# Refining an antibody against a NIPSNAP family protein

The target is a NIPSNAP family protein from Microbacteriaceae.

Target sequence: MITIHLRYQIDPEQLDTFTEYGRRWIRLVNRLGGDHHGYFLPAEGDNDEAFALFSFPSLAAYEQYRRAAETDQECIDAYELVRGTGCIVRFERRFQTPLFGDAAVMGEPA

Starting antibody Fv: VH: EVQLVESGGGLVQPGGSLRLSCAASGFFSLISYSHWVRQAPGKGLEWVASIRNSGGGTSYADSVKGRFTISADTSKNTAYLQMNSLRAEDTAVYYCARDDFDGFTTVVVLNAFDYWGQGTLVTVSS VL: DIQMTQSPSSLSASVGDRVTITCRASQSVRYALAWYQQKPGKAPKLLIYSASFLYSGVPSRFSGSRSGTDFTLTISSLQPEDFATYYCQQNYSYPLTFGQGTKVEIK

Here is the predicted structure of the unmutated complex.
Amino acid sequence: MITIHLRYQIDPEQLDTFTEYGRRWIRLVNRLGGDHHGYFLPAEGDNDEAFALFSFPSLAAYEQYRRAAETDQECIDAYELVRGTGCIVRFERRFQTPLFGDAAVMGEPA
Amino acid sequence: EVQLVESGGGLVQPGGSLRLSCAASGFFSLISYSHWVRQAPGKGLEWVASIRNSGGGTSYADSVKGRFTISADTSKNTAYLQMNSLRAEDTAVYYCARDDFDGFTTVVVLNAFDYWGQGTLVTVSS
Amino acid sequence: DIQMTQSPSSLSASVGDRVTITCRASQSVRYALAWYQQKPGKAPKLLIYSASFLYSGVPSRFSGSRSGTDFTLTISSLQPEDFATYYCQQNYSYPLTFGQGTKVEIK
């Protein structure tokens, strides 16, 4: 299992556009075989940072998702939503092994 | 590694035609755009045209609209610039450039052309 | 159309000098501005993307900043290899446009 962690710097004046971008990618990643854990938008403090997390079974599965997205019309439309707007100023991508909550992590009673 | 190689430049008479090619080596994202940028001798950079690498999303500078056509062949990972009704003021070095979107790098470059070819010279002269 | 007005058009400086080049957009381009370096006979090279972020492999003496529609490229200590022409470019709306360039020459 591999989790992709995206950290975005965004133009705060275009948060509505970025929110629609995130809404679309939650569905698109799930449709293309991933498990999207959500977009995390500015709330308190800095108004220009956002995060997204999604998982695939393997790096190979992620590669196949990337290939499929390049020719998928809904994915193209989502990329075009933010292209040339400056909505996304910069973003970083990390590939990580997830540690999700289970009974042991969540502290089940003895 | 990504490399862009332009070809098809040369000497042509006014009113003539040329087709420029921009071949990419390595992996290029089909959602990225290819751009043509020209530079007349001793002058600055001028954007000419853009296309999404999968085809579509075309845009042109006013100075070339109706005369130039940008296209892409996704099977060859190549963009083309068809230049018709050439004029003396079209004389320039023509660069191809990409605003590439890599799916694996830690930091993704946005709002810029991060890959450029070496350029090909087009001379329009009697 | 968005016009990019670059100044100065040329400058002479000594090695070690701090060099500042400005670029003004005729209307808002938000953060969608890049800076390029071009040496004679060569293709442009990306220096700064999204107004202020240093491209990979570019020396830290280069920096970019934004104040509204005014953008600045700074070279904190000019080196011999920095003799070049510098261009700003907006990537916000078509037609994409470049500044007219700034030629940096050694004194």
């Amino acid at each position: 299992m591999i989790t992709i962690h995206l950290r975005y710097q965004i133009d705060p004046e275009q948060l509505d556009t970025f929110t629609e971008y995130g809404r679309r990618w939650i569905r698109l990643v799930n449709r293309l075989g991933g498990d999207h854990h959500g977009y995390f938008l500015p709330a308190e403090g800095d108004n220009d940072e956002a995060f997204a997390l999604f998982s695939f079974p393997s790096l190979a599965a992620y590669e196949q998702y990337r290939r499929a997205a390049e020719t998928d019309q809904e994915c193209i439309d989502a990329y075009e939503l933010v292209r040339g707007t400056g909505c996304i100023v910069r973003f970083e991508r990390r590939f990580q092994t997830p540690l999700f909550g289970d009974a042991a992590v969540m502290g089940e009673p003895a | 590694e990504v490399q862009l190689v332009e070809s098809g430049g040369g000497l042509v008479q006014p009113g003539g035609s040329l087709r420029l090619s921009c071949a990419a080596s390595g992996f290029f994202s089909l959602i990225s755009y290819s751009h043509w940028v020209r530079q007349a001798p001793g002058k600055g950079l001028e954007w000419v045209a853009s296309i999404r690498n999968s085809g579509g999303g075309t845009s042109y500078a006013d100075s070339v609209k109706g005369r130039f056509t940008i296209s892409a062949d996704t099977s060859k990972n190549t963009a083309y610039l068809q230049m018709n009704s050439l004029r003396a003021e079209d004389t320039a070095v023509y660069y191809c450039a990409r605003d590439d979107f890599d799916g694996f790098t830690t930091v993704v470059v946005l709002n810029a052309f991060d890959y450029w070819g070496q350029g090909t010279l087009v001379t329009v002269s009697s | 159309d968005i016009q990019m007005t670059q100044s100065p058009s040329s400058l002479s400086a000594s090695v070690g000098d701090r060099v500042t080049i400005t670029c003004r957009a005729s209307q808002s381009v938000r953060y969608a501005l890049a800076w390029y370096q071009q040496k004679p006979g060569k293709a442009p090279k990306l220096l700064i993307y999204s107004a202020s972020f240093l491209y990979s492999g570019v020396p830290s003496r280069f920096s970019g900043s934004r104040s509204g529609t005014d953008f600045t490229l700074t070279i904190s200590s000019l080196q011999p290899e920095d003799f070049a022409t510098y261009y700003c470019q907006q990537n916000y709306s078509y037609p994409l446009t470049f500044g007219q360039g700034t030629k940096v020459e050694i004194k």

All structures and binding effects described here are computed, not measured.

## The CDR3 loops

The first swap is H:F104M (H: and L: mark the antibody's heavy and light chains, each numbered sequentially; target residues have no prefix). H:Phe104, in CDR-H3, rests against Tyr62, Glu63 and Phe95. The variant is predicted to associate about as readily as the parent sequence, meaning the best design so far.

Methionine reaches the same residues, so a flexible hydrophobic side chain seems able to replace the ring. Nearby, H:Val107 meets Glu92 and H:Thr105 loses its backbone hydrogen bond to Arg93. Only improvements are carried forward, so the parent stays.

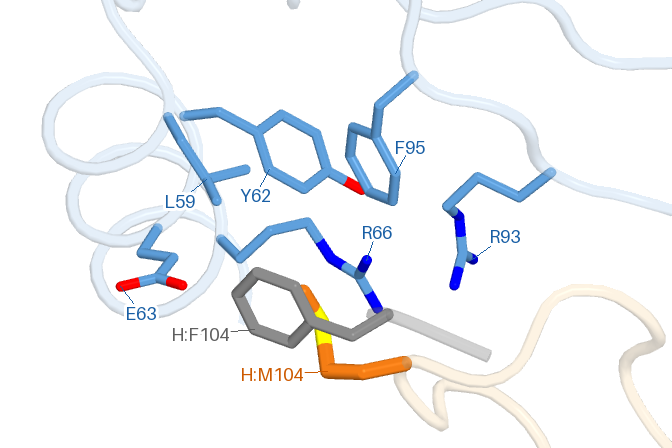
H:F104M beside Tyr62, Glu63 and Phe95, with the old side chain gray, the new one orange and target residues blue. The close-ups each come from a single predicted structure, whose polar contacts are dashed; only those that persist from model to model count as bonds in the text.

L:N91P changes a CDR-L3 asparagine that only grazes Gly84. The modelled interface is about as stable as before. Proline is just as marginal a contact, suggesting that the asparagine contributes little. The H:Thr105 bond to Arg93 again disappears, and the swap is set aside.

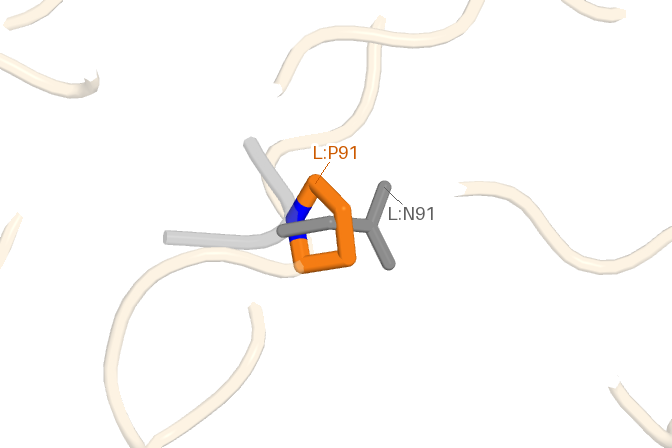
L:N91P, with no target residue near enough to draw.

## The CDR1 loops and the target's acidic residues

H:L30D replaces a CDR-H1 leucine lying against Glu70. Predicted affinity is reduced. Aspartate still touches Glu70, but this brings two negative charges together, and their repulsion is the likely cost. Leucine stays.

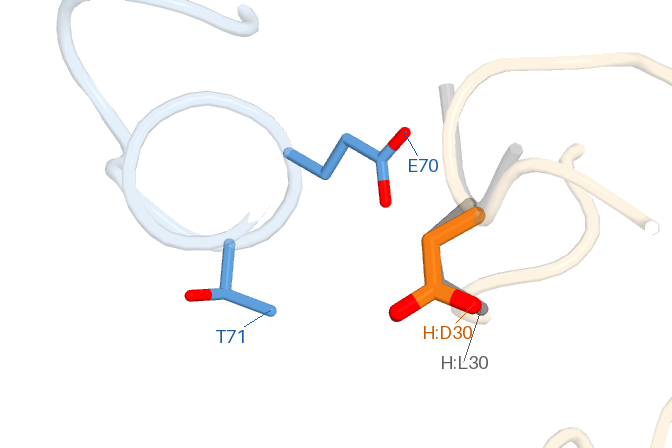
H:L30D next to Glu70 and Thr71.

The next step pairs H:Y33G with L:R30K. H:Tyr33, in CDR-H1, hydrogen-bonds to Glu80 and lies against both Glu80 and Arg83. L:Arg30, in CDR-L1, forms salt bridges with Asp11 and Glu13. With these swaps, computed binding worsens sharply.

Glycine, having no side chain, gives up Glu80 and hardly reaches Arg83. Lysine keeps only the bridge to Glu13, and H:Arg52 comes away from Ile76. Both sites lose polar contacts, so the blame cannot be assigned to one. Neither swap is kept.

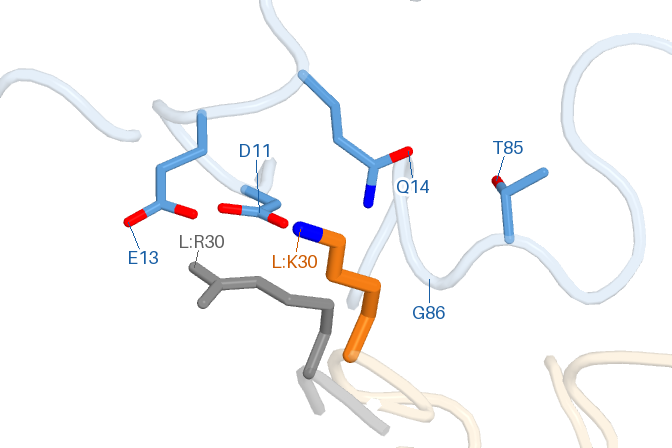
L:R30K with Asp11, Glu13 and Gln14.

H:Y33H alone puts a smaller ring in place of the tyrosine that holds Glu80 and Arg83. This binder is expected to bind more weakly than the parent sequence.

Histidine touches and hydrogen-bonds to Arg83 but no longer engages Glu80, probably because it lacks tyrosine's reach. Elsewhere, H:Thr106 meets Arg94 and H:Thr105 loses its bond to Arg93. The swap is dropped.

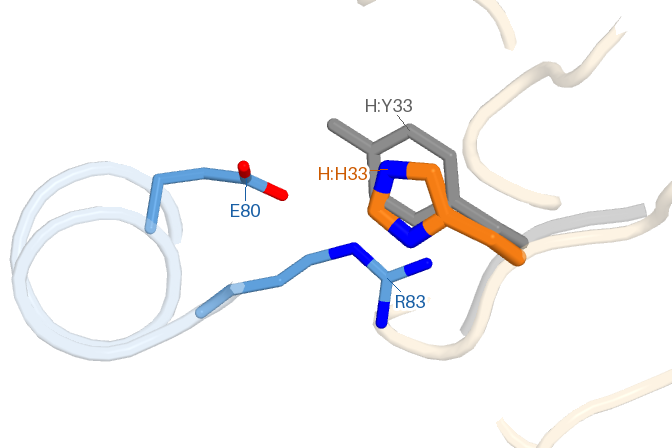
H:Y33H beside Glu80 and Arg83.

## Around the target's Arg90

H:L110W and L:S93N come together. H:Leu110, in CDR-H3, nestles against Ile88, Arg90 and Phe91, while L:Ser93, in CDR-L3, just brushes Gly84. The predicted outcome for binding is essentially no change.

Tryptophan keeps Phe91 and trades Ile88 and Arg90 for Val82, while asparagine remains peripheral. One set of packing contacts may be compensating for another. The parent sequence stands.

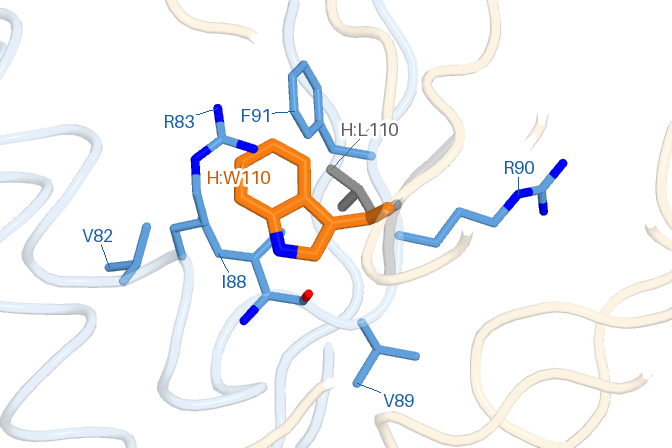
H:L110W among Val82, Ile88, Arg90 and Phe91.

Next come L:A32G in CDR-L1 and L:Y49R in the framework. The alanine lightly touches Gly86, and the tyrosine skims Arg90. In the prediction, this variant associates far less readily than the parent sequence.

Neither new residue holds a steady contact, and CDR-H3 loosens: H:Phe104 loses Tyr62, H:Thr105 loses Arg93 and H:Leu110 loses Arg90. Arginine might be repelled by Arg90, or the original residues might support CDR-H3, but this step cannot separate the swaps. Both are discarded.

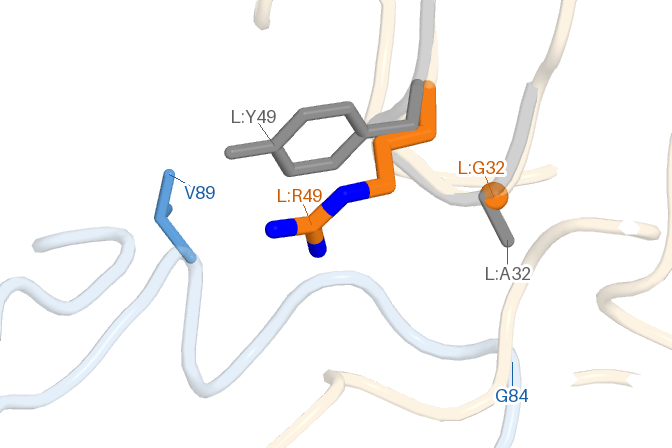
L:Y49R and L:A32G with Gly84 and Val89, the old binder overlaid on the new pose.

## The helix carrying Tyr79 and Glu80

H:Y33P again replaces the tyrosine spanning Glu80 and Arg83. The computed interface is less stable.

Proline keeps contact with Arg83 but has no hydrogen-bond donor for Glu80, the likely shortfall. H:Asn53 takes over from H:Arg52 against Ile76, and L:Tyr92 meets Gly84, apparently without making up the difference. Tyrosine stays.

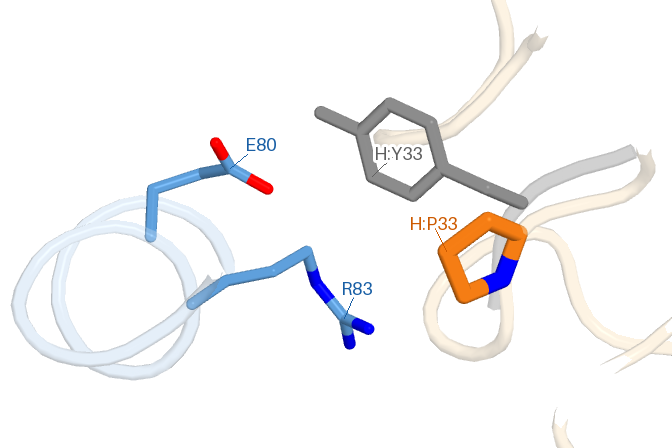
H:Y33P facing Glu80 and Arg83.

The following step combines H:S54D and H:F101W. H:Ser54, in CDR-H2, scarcely reaches Ile76, and H:Phe101, in CDR-H3, leans on Tyr79. Predicted affinity is improved.

Tryptophan keeps Tyr79, extends to Val82 and Phe91, and gains a backbone hydrogen bond to Arg66. Aspartate stays at the fringe, and H:Arg52 loses Ile76. A larger ring covering more hydrophobic surface is a plausible explanation, though neither swap is tested alone. Both enter the parent sequence.

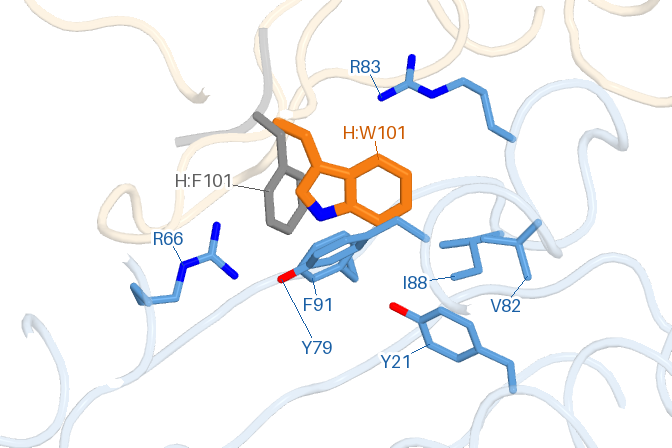
H:F101W among Arg66, Tyr79, Val82 and Phe91.

## The strand from Val89 to Phe95

H:T105V alters a CDR-H3 threonine whose backbone hydrogen-bonds to Arg93. Modelled binding holds about level. Valine, similar in shape but without a hydroxyl, makes the same bond, as one would expect of a main-chain contact. The swap is not taken up.

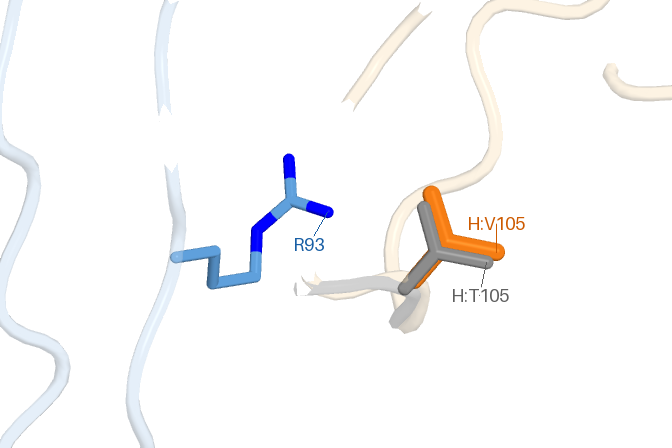
H:T105V next to Arg93.

L:F53L changes a CDR-L2 ring that, in the current parent, covers Gln9, Val89 and Arg90. This binder is predicted to bind about as strongly as the parent sequence.

Leucine keeps Val89 and Arg90 but loses Gln9. Arg90 also loses its contact with H:Val107 and its hydrogen bond with L:Tyr49. The remaining packing seems sufficient, but without a gain, phenylalanine stays.

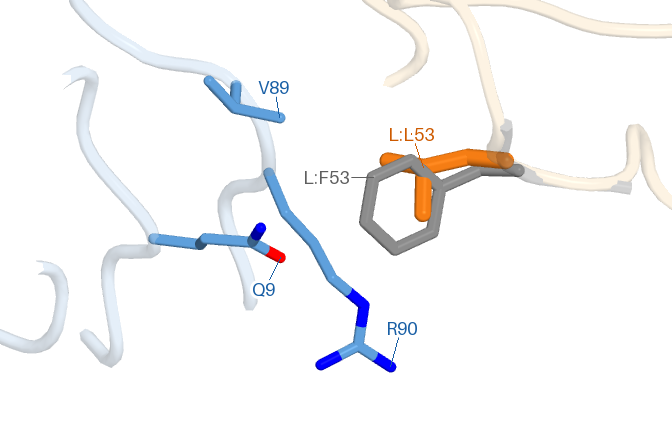
L:F53L against Gln9, Val89 and Arg90.

H:L110F replaces the leucine seated on Ile88, Arg90 and Phe91. The computed outcome for binding is a decline.

Phenylalanine keeps Ile88 and Phe91 but not Arg90. Although H:Phe104 gains Phe95, H:Trp101 loses Val82, Phe91 and its bond to Arg66. The rings at H:101 and H:110 may compete for one patch. That would fit the earlier tolerance of H:L110W, when H:101 is still the smaller phenylalanine. Leucine is retained.

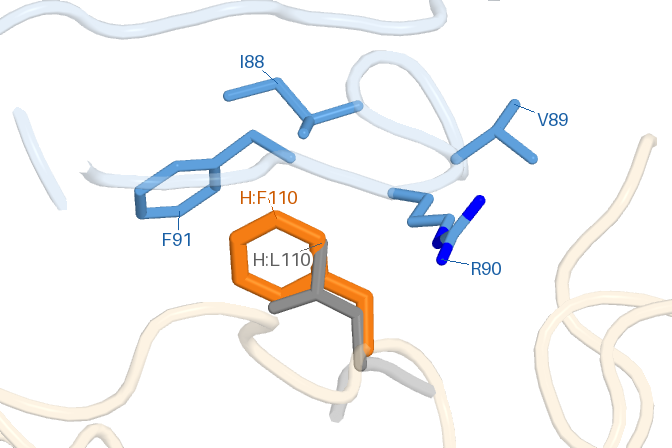
H:L110F alongside Ile88, Val89, Arg90 and Phe91.

## CDR-L3 and CDR-H1 along the helices

L:Y92L swaps a CDR-L3 tyrosine resting on Thr85. The variant is expected to associate more readily than the parent sequence.

Leucine also rests on Thr85, while H:Trp101 exchanges Phe91 for Arg83. These small shifts do not clearly explain the gain. The swap is carried forward.

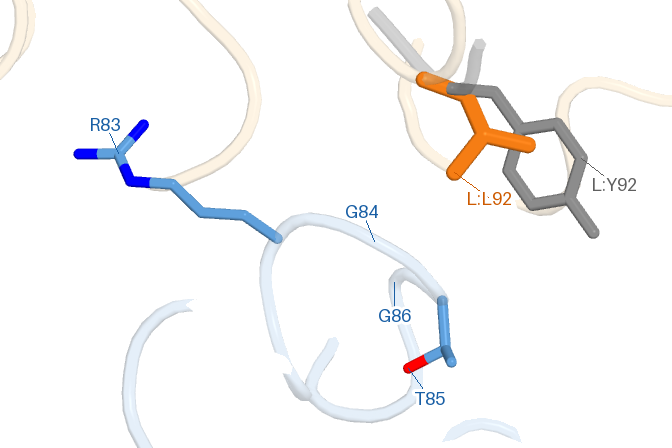
L:Y92L near Arg83, Gly84, Thr85 and Gly86.

H:S34A changes a CDR-H1 serine with no lasting contact to the target. The modelled interface is more stable.

Alanine makes no steady contact either. H:Asp102 gains a backbone hydrogen bond to Arg66, while H:Phe27 leaves Arg67, H:Ser29 loses a hydrogen bond to Glu70, and H:Val108 loses its backbone pairing with Phe91. The contacts do not account for the result, though an indirect effect on loop shape is possible. The swap joins the parent sequence.

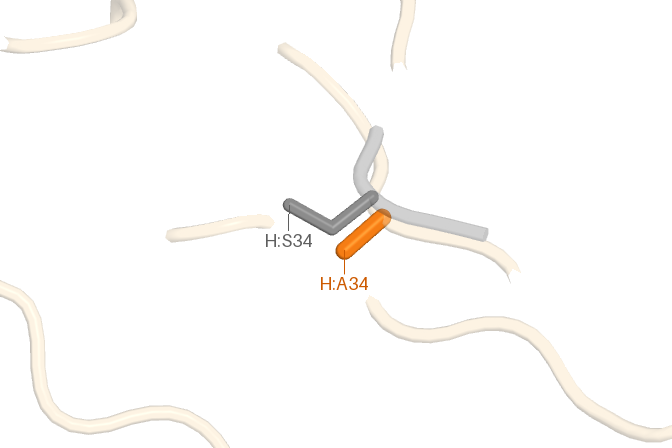
H:S34A, with no target residue close enough to show.

H:Y33Q puts a flexible amide in place of the tyrosine that still bonds to Glu80 and lies against Arg83. Predicted affinity is greatly reduced.

Glutamine only grazes Tyr79, and the antibody shifts on the target. H:Arg52 ends up near the similarly charged Arg83, H:Leu30 loses its backbone bond to Glu70, and H:Ile31 leaves Glu70 and Tyr79. Every replacement tried at H:33 loses the bond to Glu80, suggesting that tyrosine's ring and hydroxyl anchor this loop. The swap is rejected.

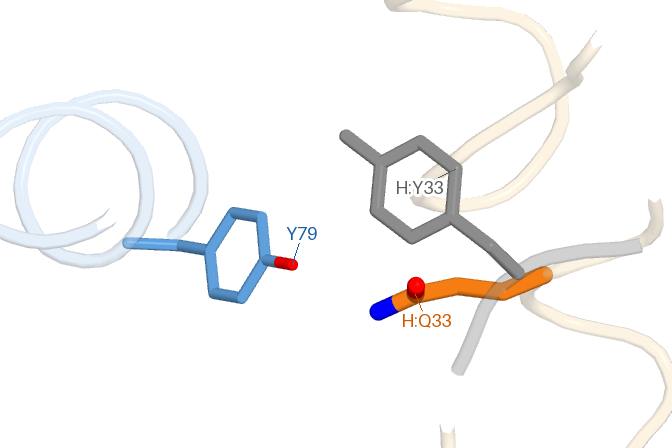
H:Y33Q near Tyr79, the old binder overlaid on the new pose.

## The whole interface

The best design carries H:S34A, H:S54D, H:F101W and L:Y92L. It is predicted to bind far better than the starting antibody, and its interface is modelled with confidence.

Final sequence: VH: EVQLVESGGGLVQPGGSLRLSCAASGFFSLISYAHWVRQAPGKGLEWVASIRNDGGGTSYADSVKGRFTISADTSKNTAYLQMNSLRAEDTAVYYCARDDWDGFTTVVVLNAFDYWGQGTLVTVSS VL: DIQMTQSPSSLSASVGDRVTITCRASQSVRYALAWYQQKPGKAPKLLIYSASFLYSGVPSRFSGSRSGTDFTLTISSLQPEDFATYYCQQNLSYPLTFGQGTKVEIK

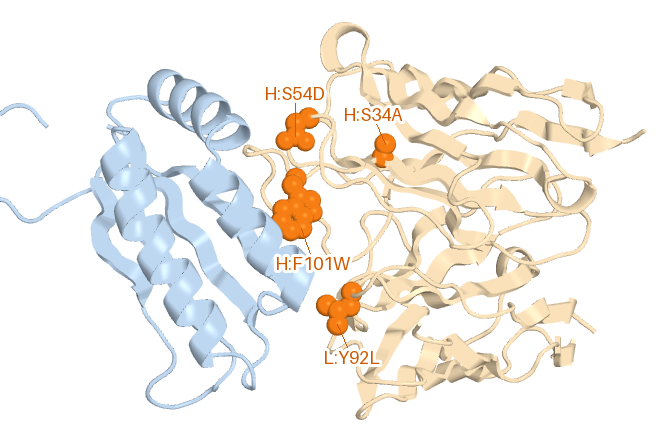
The final complex, with the target pale blue, the binder pale orange and side chains that differ from the start as orange spheres.

On the target's helices, the predictions favor tyrosine at H:33, reaching both Glu80 and Arg83. Salt bridges from H:Arg52 to Glu80 and from H:Asp99 to Arg83 accompany it, though neither position is varied. They also favor a large aromatic side chain, H:Trp101, over Tyr79 and Val82, at least together with H:Asp54.

Along the strand, CDR-H3 holds Arg93 largely through backbone hydrogen bonds, and leucine suits H:110 when H:101 is tryptophan. Other hydrophobic side chains are tolerated at H:104 and L:53, as is valine at H:105. Elsewhere, the preferred design keeps L:Arg30 opposite Asp11 and Glu13, and favors leucine at L:92 and alanine at H:34 for reasons that remain unclear.

The predictions argue against replacing H:Tyr33, placing a negative charge at H:30 beside Glu70, combining H:Phe110 with H:Trp101, or making L:A32G and L:Y49R together.